# Substitutions in a nanobody against a thioesterase family protein

The target was a thioesterase family protein from Streptosporangiales.

Target sequence: MTKFDEATRAIRVDDQTYDVCLDNGFSIGGPLNGGYLMAAMLRAVVDESPHEHPVSTSAQFLRVARPGAARVRVERIKTGRTAAVSRATLIQEGQAVVEALVTTATLDPDAVPVWSDGPSARMPEPDECVRLPDPKPESGLTLNHQIELRFDPPTVGWLKGEPTGRPEMRAYFRLAEPQDPDPYVLALAVDAMPPVVFSAGMRGWAPTVELTWHLRALPAPGWLTVIGSGRLISDGWFDEEVEVWDSAGRLVAQSRQLARLGRG

Starting nanobody sequence: QLQLVESGGGLVQAGGSLRLSCTASGSVLHMGWFRQGPGKEREFVASINVKNDRTYYVDSVKGRFTISRDNAKNTLYLQMNSLKSEDTAVYYCAAKGVDDDPNNNHWGKGTRVTVSS

Structure prediction before any mutation:
Amino acid sequence: MTKFDEATRAIRVDDQTYDVCLDNGFSIGGPLNGGYLMAAMLRAVVDESPHEHPVSTSAQFLRVARPGAARVRVERIKTGRTAAVSRATLIQEGQAVVEALVTTATLDPDAVPVWSDGPSARMPEPDECVRLPDPKPESGLTLNHQIELRFDPPTVGWLKGEPTGRPEMRAYFRLAEPQDPDPYVLALAVDAMPPVVFSAGMRGWAPTVELTWHLRALPAPGWLTVIGSGRLISDGWFDEEVEVWDSAGRLVAQSRQLARLGRG
Amino acid sequence: QLQLVESGGGLVQAGGSLRLSCTASGSVLHMGWFRQGPGKEREFVASINVKNDRTYYVDSVKGRFTISRDNAKNTLYLQMNSLKSEDTAVYYCAAKGVDDDPNNNHWGKGTRVTVSS
């Protein structure tokens, strides 16, 4: 069992309730990464559902989650032949920290798209891309040890204090510990990059308020390509869109989030 | 309407074994066992996800109890080994149906297990 699978494991303990142990390996300077939280919650939702795959997740990030014991409560709202809808609540120390509505369905792994437009940007080979420097231990950026991101060089100027002025980032993604991607890895992938607004010159804490993402196909083995952009930074709010493509060139996930610039 | 019929309870000495059975009359997503000991609230014991046969156990029974299912008979089993006096309880079969109202469990009438010292 890989570290990611272990760190997202949900164990049923009652009708509607799953225990999770939130792992400190997925922290982003103290708080746990939102994509990791969604992955853990989705383990519980799919286990409870008559369907196999979490095709839509609409998550509200209410409070910071910390490493340690937590619970996921799953309430199935509607059951249909094609899809089911559930409410999932991640609870820590008696408080809701994430609320989500999740649609589950069973995707056909052999489906061929009727139409697909392809990635919005081209990537050089992974060997030509830029890895982030190792974070200082005191930073609390433990997530960076669990994943590998290799950035397209034109999108990394922010690392050198020379942001491009455009809220765009793109990278190859995989787990650091070898594992084929699956829907839970995709939940992490849509939220794994630094905020795209760093390329626009923003800095610091930029918490996600809401993130909606869609699972579009079951991913092939290999690198994922993650392409992120934003459309508006105003009054301390910003958006971020992400598309995720697998090694076979298929769109496997897409997301949009609204986030808030912190004052530090 | 989903019906659950339990059997297999009884009196046994500590260290002994019992096997509980529960037959469901319709389609289910999860089947499992809960128990209620003297003066205690009903607690989760074990369950199985019918979709993929994934099993869950409360820590106090892990390694001693084994949950299993016979798909052809729609029957759930709980093999209880190395029984202890603290396992004394009424054991309830529980199931979640495929088309049930949200979060509605179905319960059997229970079967008593008494473990003597």
């Amino acid at each position: 069992m890989t570290k990611f699978d272990e760190a997202t494991r949900a164990i049923r303990v009652d009708d509607q309730t799953y225990d999770v142990c939130l792992d400190n390996g997925f922290s982003i300077g103290g708080p746990l990464n939102g994509g990791y939280l969604m992955a853990a919650m989705l383990r519980a939702v799919v286990d409870e559902s008559p369907h196999e795959h979490p095709v839509s997740t609409s998550a509200q990030f209410l409070r910071v989650a910390r490493p340690g014991a937590a619970r996921v409560r799953v309430e199935r709202i509607k059951t249909g032949r094609t899809a089911a809808v559930s409410r999932a609540t991640l609870i820590q120390e008696g408080q809701a920290v994430v609320e989500a509505l999740v649609t589950t369905a069973t995707l056909d792994p052999d489906a061929v798209p009727v139409w697909s437009d392809g990635p919005s940007a081209r990537m050089p080979e992974p060997d030509e891309c830029v890895r982030l420097p190792d974070p200082k231990p005191e930073s609390g950026l433990t997530l960076n040890h669990q994943i590998e991101l290799r950035f397209d060089p034109p999108t990394v100027g922010w690392l050198k204090g020379e942001p491009t002025g455009r809220p765009e980032m793109r990278a190859y993604f995989r787990l650091a510990e070898p594992q084929d991607p699956d829907p839970y890895v995709l939940a992490l992938a849509v939220d794994a990059m630094p905020p795209v607004v760093f390329s626009a010159g923003m800095r610091g804490w930029a918490p996600t308020v809401e993130l909606t993402w869609h699972l579009r196909a079951l991913p092939a083995p290999g690198w994922l390509t993650v392409i992120g952009s934003g459309r508006l930074i105003s009054d301390g709010w910003f958006d971020e869109e992400v598309e995720v493509w697998d090694s076979a060139g298929r769109l496997v996930a897409q997301s949009r989030q609204l986030a808030r610039l912190g004052r530090g | 309407q989903l019906q659950l019929v339990e059997s297999g309870g009884g009196l046994v000495q500590a260290g002994g074994s019992l096997r509980l059975s529960c037959t469901a009359s319709g389609s289910v997503l999860h089947m499992g066992w809960f128990r209620q000991g003297p003066g205690k609230e009903r607690e989760f014991v074990a369950s199985i996800n019918v979709k993929n046969d994934r099993t869950y156990y409360v820590d106090s029974v892990k390694g001693r109890f084994t949950i299993s299912r016979d798909n052809a008979k729609n029957t759930l089993y709980l093999q209880m080994n190395s029984l202890k006096s603290e396992d004394t309880a009424v054991y309830y079969c529980a199931a979640k149906g495929v088309d049930d109202d949200p979060n509605n469990n179905h319960w059997g009438k229970g079967t008593r297990v008494t473990v003597s010292s």

Every structure and outcome described here came from computation, not from measurement at the bench.

Round 1. P102S was predicted to improve binding greatly. The binder's Pro102 had rested against target Arg76, which serine only grazed. Elsewhere, the binder's Asp100 backbone gained a hydrogen bond to Arg76, and binder Lys96 gained one to the backbone of target Asp15, although it also approached the target's like-charged Arg12. Removing the rigid proline may have let the loop settle differently. This design became the parent, the basis for further substitutions and comparisons.

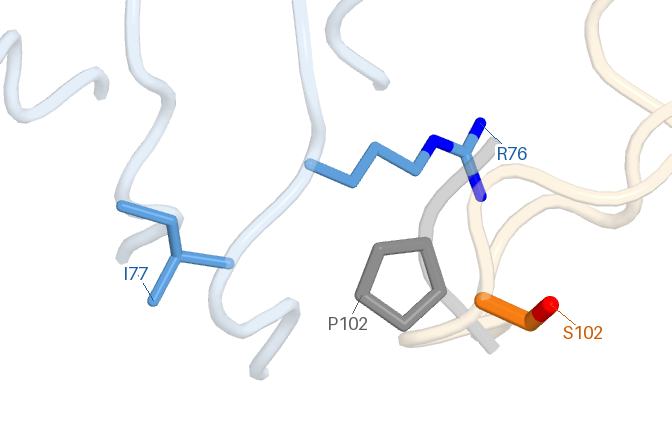
P102S beside target Arg76 and Ile77, with the old side chain in gray, the new one in orange and target residues in blue. Only one of the repeated predictions is pictured each time, with dashes for its possible hydrogen bonds; the discussion ignores those that don't recur across predictions.

Round 2. R54L and Y56M together were expected to hurt badly. In the parent, Arg54 hydrogen-bonded to the backbone of target Ala10, while Tyr56 lay against target Ile11, Arg12 and Asp47 and hydrogen-bonded to Asp47. The variant could not be placed reliably on the target. Two nonpolar replacements probably could not supply those bonds, but neither could be blamed individually. Both were dropped.

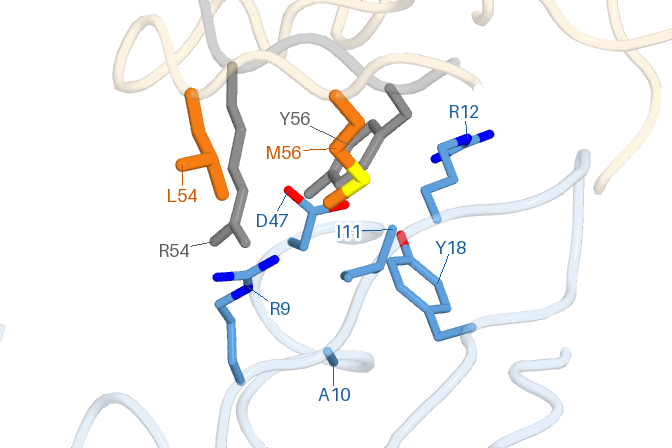
R54L and Y56M with target Arg9, Ala10, Ile11, Arg12, Tyr18 and Asp47.

Round 3. The predicted effect of S47W with S102W was strongly negative. Binder Ser47 had hydrogen-bonded to target Arg12, and binder Ser102 had only brushed target Arg76. No dependable binding arrangement emerged for the variant. Tryptophan may have been too bulky at either site, and the parent kept both serines.

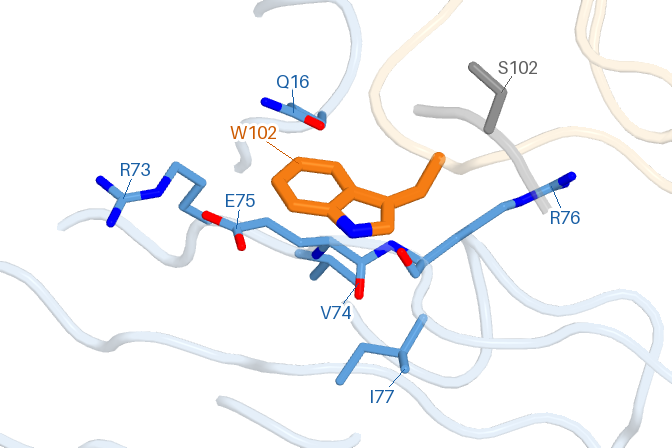
S102W, with the variant laid onto the parent's pose, beside target Gln16 and Arg73 through Ile77.

Round 4. V98P was predicted to impair binding. Binder Val98 had lightly touched target Pro50, Arg76 and Thr79. The proline's backbone formed a hydrogen bond to Arg76, and binder Asp101 gained one to Thr79. These gains did not explain the result, though proline may have constrained this loop unfavorably. Valine stayed.

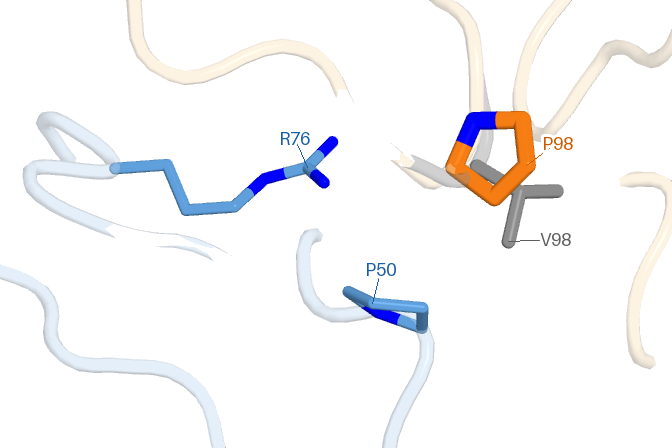
V98P with target Pro50 and Arg76.

Round 5. R54S was expected to hurt considerably. Binder Arg54 had bonded to the backbone of target Ala10 despite lying near the target's positive Arg9, whereas serine made no consistent contact. Binder Phe44 also lost its packing against target Asp14, and binder Ser47 its hydrogen bond to target Arg12. Arginine's reach apparently mattered more than any charge repulsion, and it was retained.

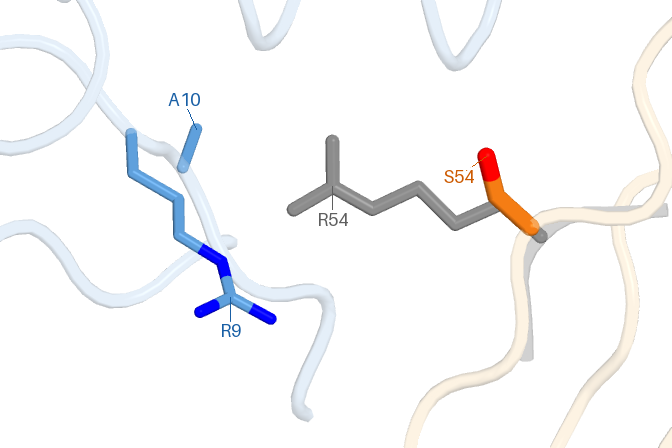
R54S with target Arg9 and Ala10.

Round 6. Pairing Y56Q with D101T had a strongly negative predicted effect. The parent's Tyr56 covered target Ile11, Arg12 and Asp47, and its Asp101 hydrogen-bonded to the backbone of target Thr79. The variant's placement was too uncertain to read contacts from. Glutamine can form hydrogen bonds but lacks tyrosine's broad ring, a plausible cost that could not be separated from that of D101T. The parent was unchanged.

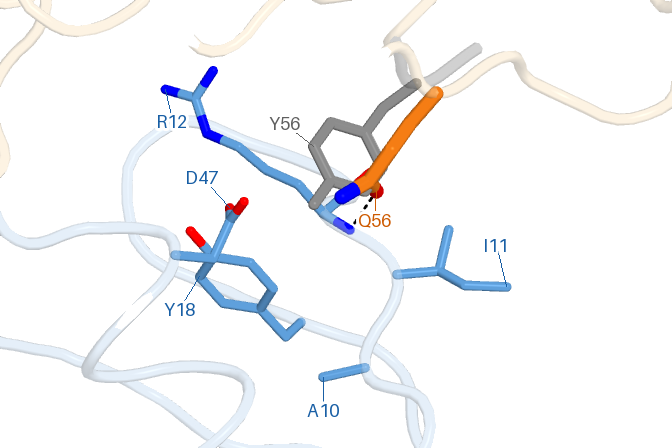
Y56Q with target Ala10, Ile11, Arg12, Tyr18 and Asp47.

Round 7. D100E was predicted to improve binding. The binder's Asp100 had used its backbone to hydrogen-bond to target Arg76 and Thr79, and glutamate kept only the Thr79 bond. However, binder Phe44 gained packing against target Arg12, binder Asp101 against target Lys78, and the binder's Ser102 backbone bonded to Arg76. The longer side chain, with the same charge, may have acted indirectly by shifting the loop. Glu100 was carried forward.

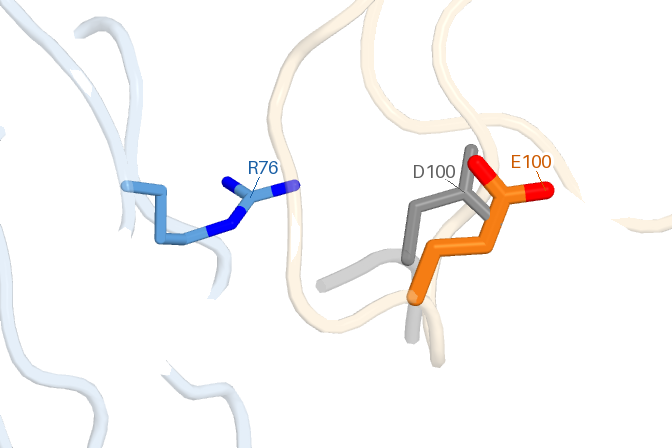
D100E with target Arg76.

Round 8. S102N plus N103T was expected to hurt substantially. Binder position 102 still bonded to target Arg76 through its backbone. Binder Asn103 had hydrogen-bonded to target Gln16 and Glu48 and to the backbones of target Val74 and Arg76. Threonine packed in the same area but bonded only to Gln16. That thinner network was a likely cause, although neither substitution was tested alone and binder Arg54 also lost its bond to target Ala10. Neither was kept.

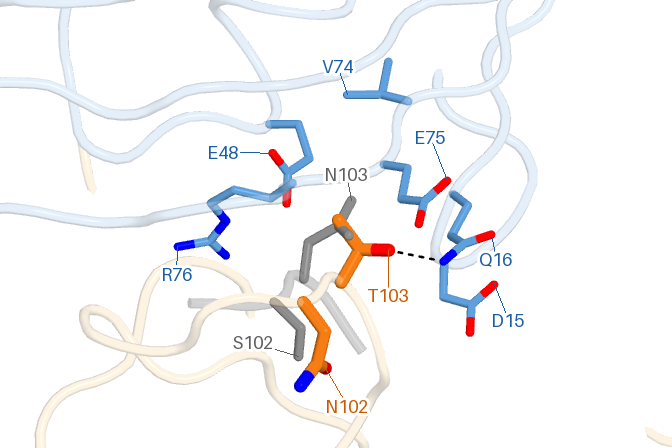
S102N and N103T with target Asp15, Gln16, Glu48, Val74, Glu75 and Arg76.

Round 9. V98P, now on the parent carrying Glu100, was predicted to impair binding severely. Proline again replaced valine's glancing contacts with a backbone hydrogen bond to target Arg76. Meanwhile the binder lost the Lys96 salt bridge to target Asp15, the Arg54 bond to target Ala10 and the Phe44 packing against target Arg12. A local gain seemed to have come at the expense of the wider fit, and the variant was set aside.

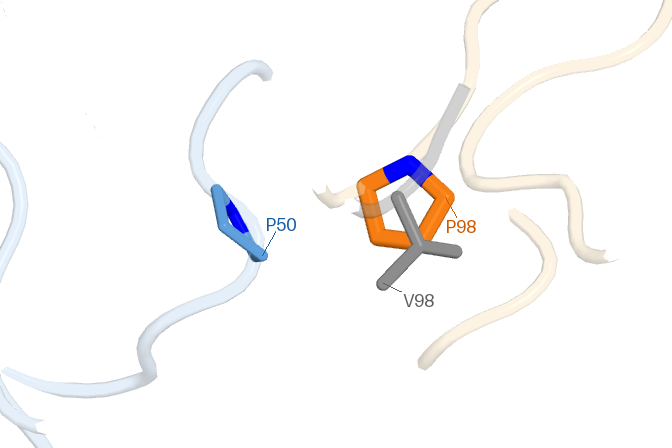
V98P with target Pro50.

Round 10. For H30Y, the predicted effect was large and negative. Binder His30 had both packed against and hydrogen-bonded to target Arg12, while also bonding to the backbone of target Asp47. The variant gave no trustworthy pose. Tyrosine is longer and lacks histidine's ring nitrogens, so it probably could not bridge the same partners. His30 remained.

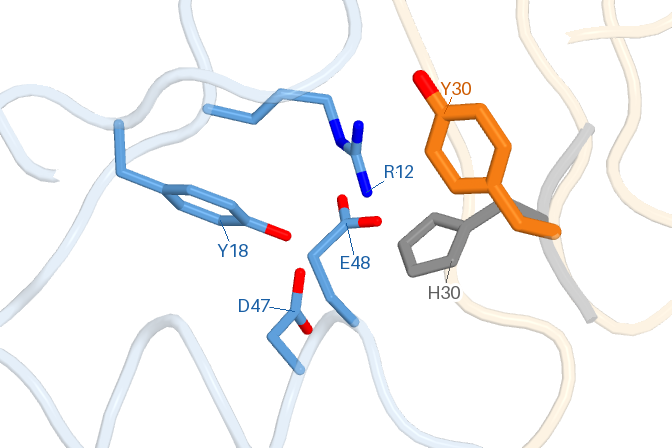
H30Y, with the variant laid onto the parent's pose, beside target Arg12, Tyr18, Asp47 and Glu48.

Round 11. N105H was expected to hurt greatly. Binder Asn105 had hydrogen-bonded to target Asp15, and with histidine the nanobody could not be positioned with any certainty. The larger ring may have fitted poorly where a compact amide had met the acid. The substitution was discarded.

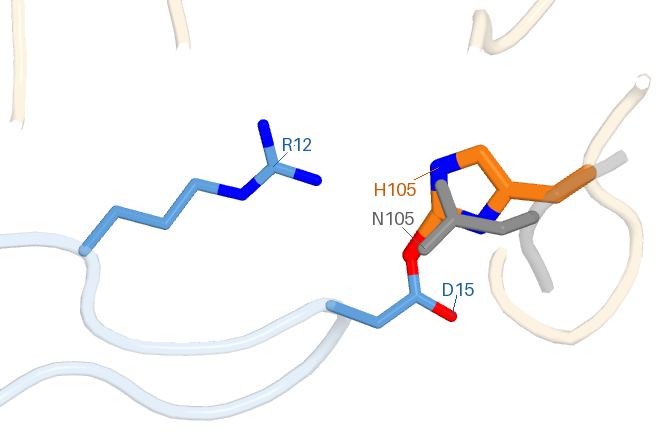
N105H with target Arg12 and Asp15.

Round 12. G97P and V98P together were expected to help. Both positions only skimmed the target, before and after. Farther away, binder Arg54 gained a salt bridge to target Asp47, and binder His30 packed against target Glu48 and bonded to its backbone, while binder His30 and Phe44 stopped packing against target Arg12. V98P alone had fared poorly on this same parent, so the adjacent prolines may have set a loop shape that Pro98 alone could not. G97P was never tested singly. Both entered the parent.

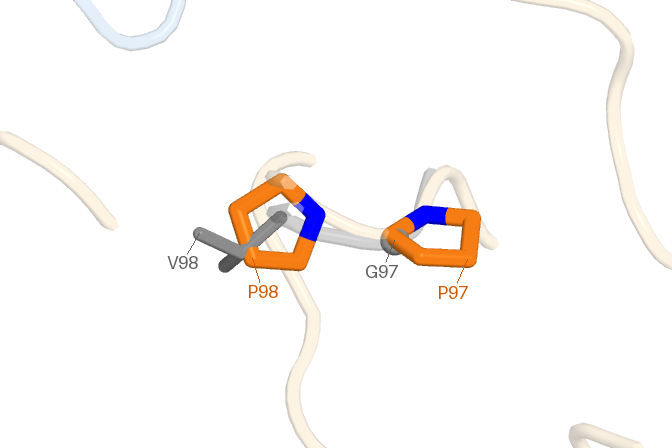
G97P and V98P, with no target residue close enough to be drawn.

Round 13. N105G was predicted to impair binding sharply. Lacking a side chain, glycine gave up the hydrogen bond to target Asp15 and scarcely reached that residue. Binder Asn103 also lost its contacts with target Glu48, and binder Arg54 its salt bridge to target Asp47. A new salt bridge from binder Lys96 to Glu48 apparently did not compensate, and Asn105 was kept.

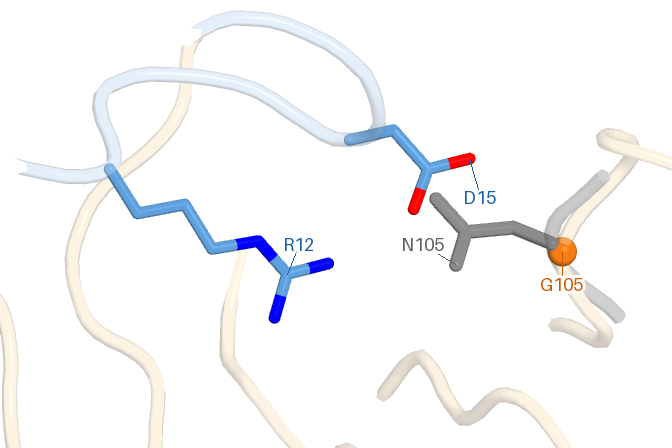
N105G with target Arg12 and Asp15.

Round 14. E100S had a strongly negative predicted effect. In this parent, the Glu100 backbone bonded to target Arg76 and Thr79, and serine preserved both bonds, so local contacts offered no explanation. Elsewhere, binder His30 lost its contacts with target Glu48, and binder Arg54 its salt bridge to target Asp47. Glutamate's length and charge may have supported the overall orientation. The parent stood.

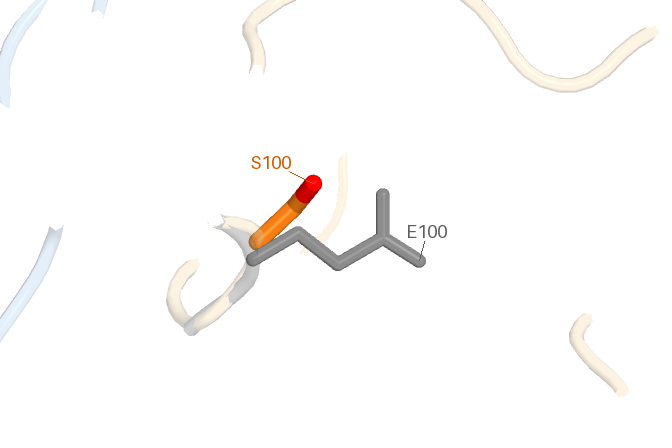
E100S, with no target residue near enough to be drawn.

Round 15. N105D was expected to hurt markedly. Aspartate formed a salt bridge with target Arg12, but it replaced asparagine's hydrogen bond to target Asp15 with a close approach between two negative charges. Binder His30 also lost its hydrogen bonds to target Arg12 and Glu48. Since asparagine and aspartate are nearly the same size, the exchange of a neutral donor for an acid was the likely problem. It was not carried forward.

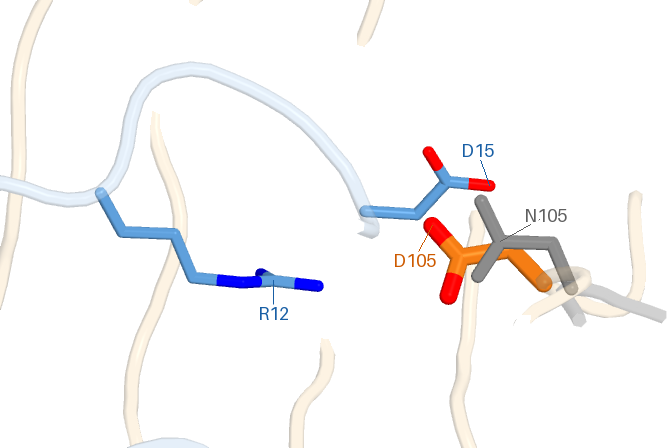
N105D with target Arg12 and Asp15.

The best design overall came from round 12 and carried G97P, V98P, D100E and P102S. It was predicted to bind far better than the starting nanobody, and its interface was modelled with confidence.

Final sequence: QLQLVESGGGLVQAGGSLRLSCTASGSVLHMGWFRQGPGKEREFVASINVKNDRTYYVDSVKGRFTISRDNAKNTLYLQMNSLKSEDTAVYYCAAKPPDEDSNNNHWGKGTRVTVSS

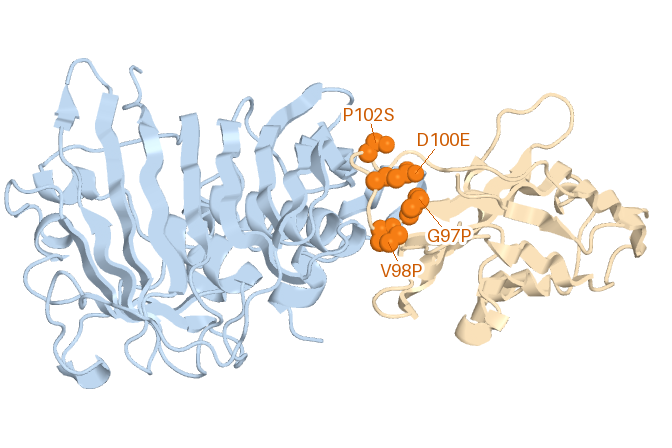
The final complex, with the target in pale blue, the binder in pale orange and the side chains that differ from the start as orange spheres.

Against this target, the predictions favored a largely polar interface with closely fitted side chains. Around target Arg12, Asp47 and Glu48, they favored histidine at binder position 30, a long, positive arginine at 54 and probably tyrosine at 56, which was only changed in pairs. Binder position 105 needed a compact, neutral hydrogen-bond donor facing target Asp15. Asparagine also seemed to suit binder position 103, where it linked target Gln16, Glu48, Val74 and Arg76. The binder's Leu29, Phe34 and Phe44 added packing, and its Asn49, Lys51 and Lys96 added polar contacts, but none of these was varied.

All the predicted gains came from the binder loop facing target Arg76 to Thr79, where serine at 102, glutamate at 100 and paired prolines at 97 and 98 seemed to work through loop shape. The predictions argued against a proline at 98 without one at 97, serine at 54 or 100, a larger ring at 30, and histidine, glycine or an acid at 105. They also cautioned against trusting a single new hydrogen bond or salt bridge when established contacts elsewhere were lost.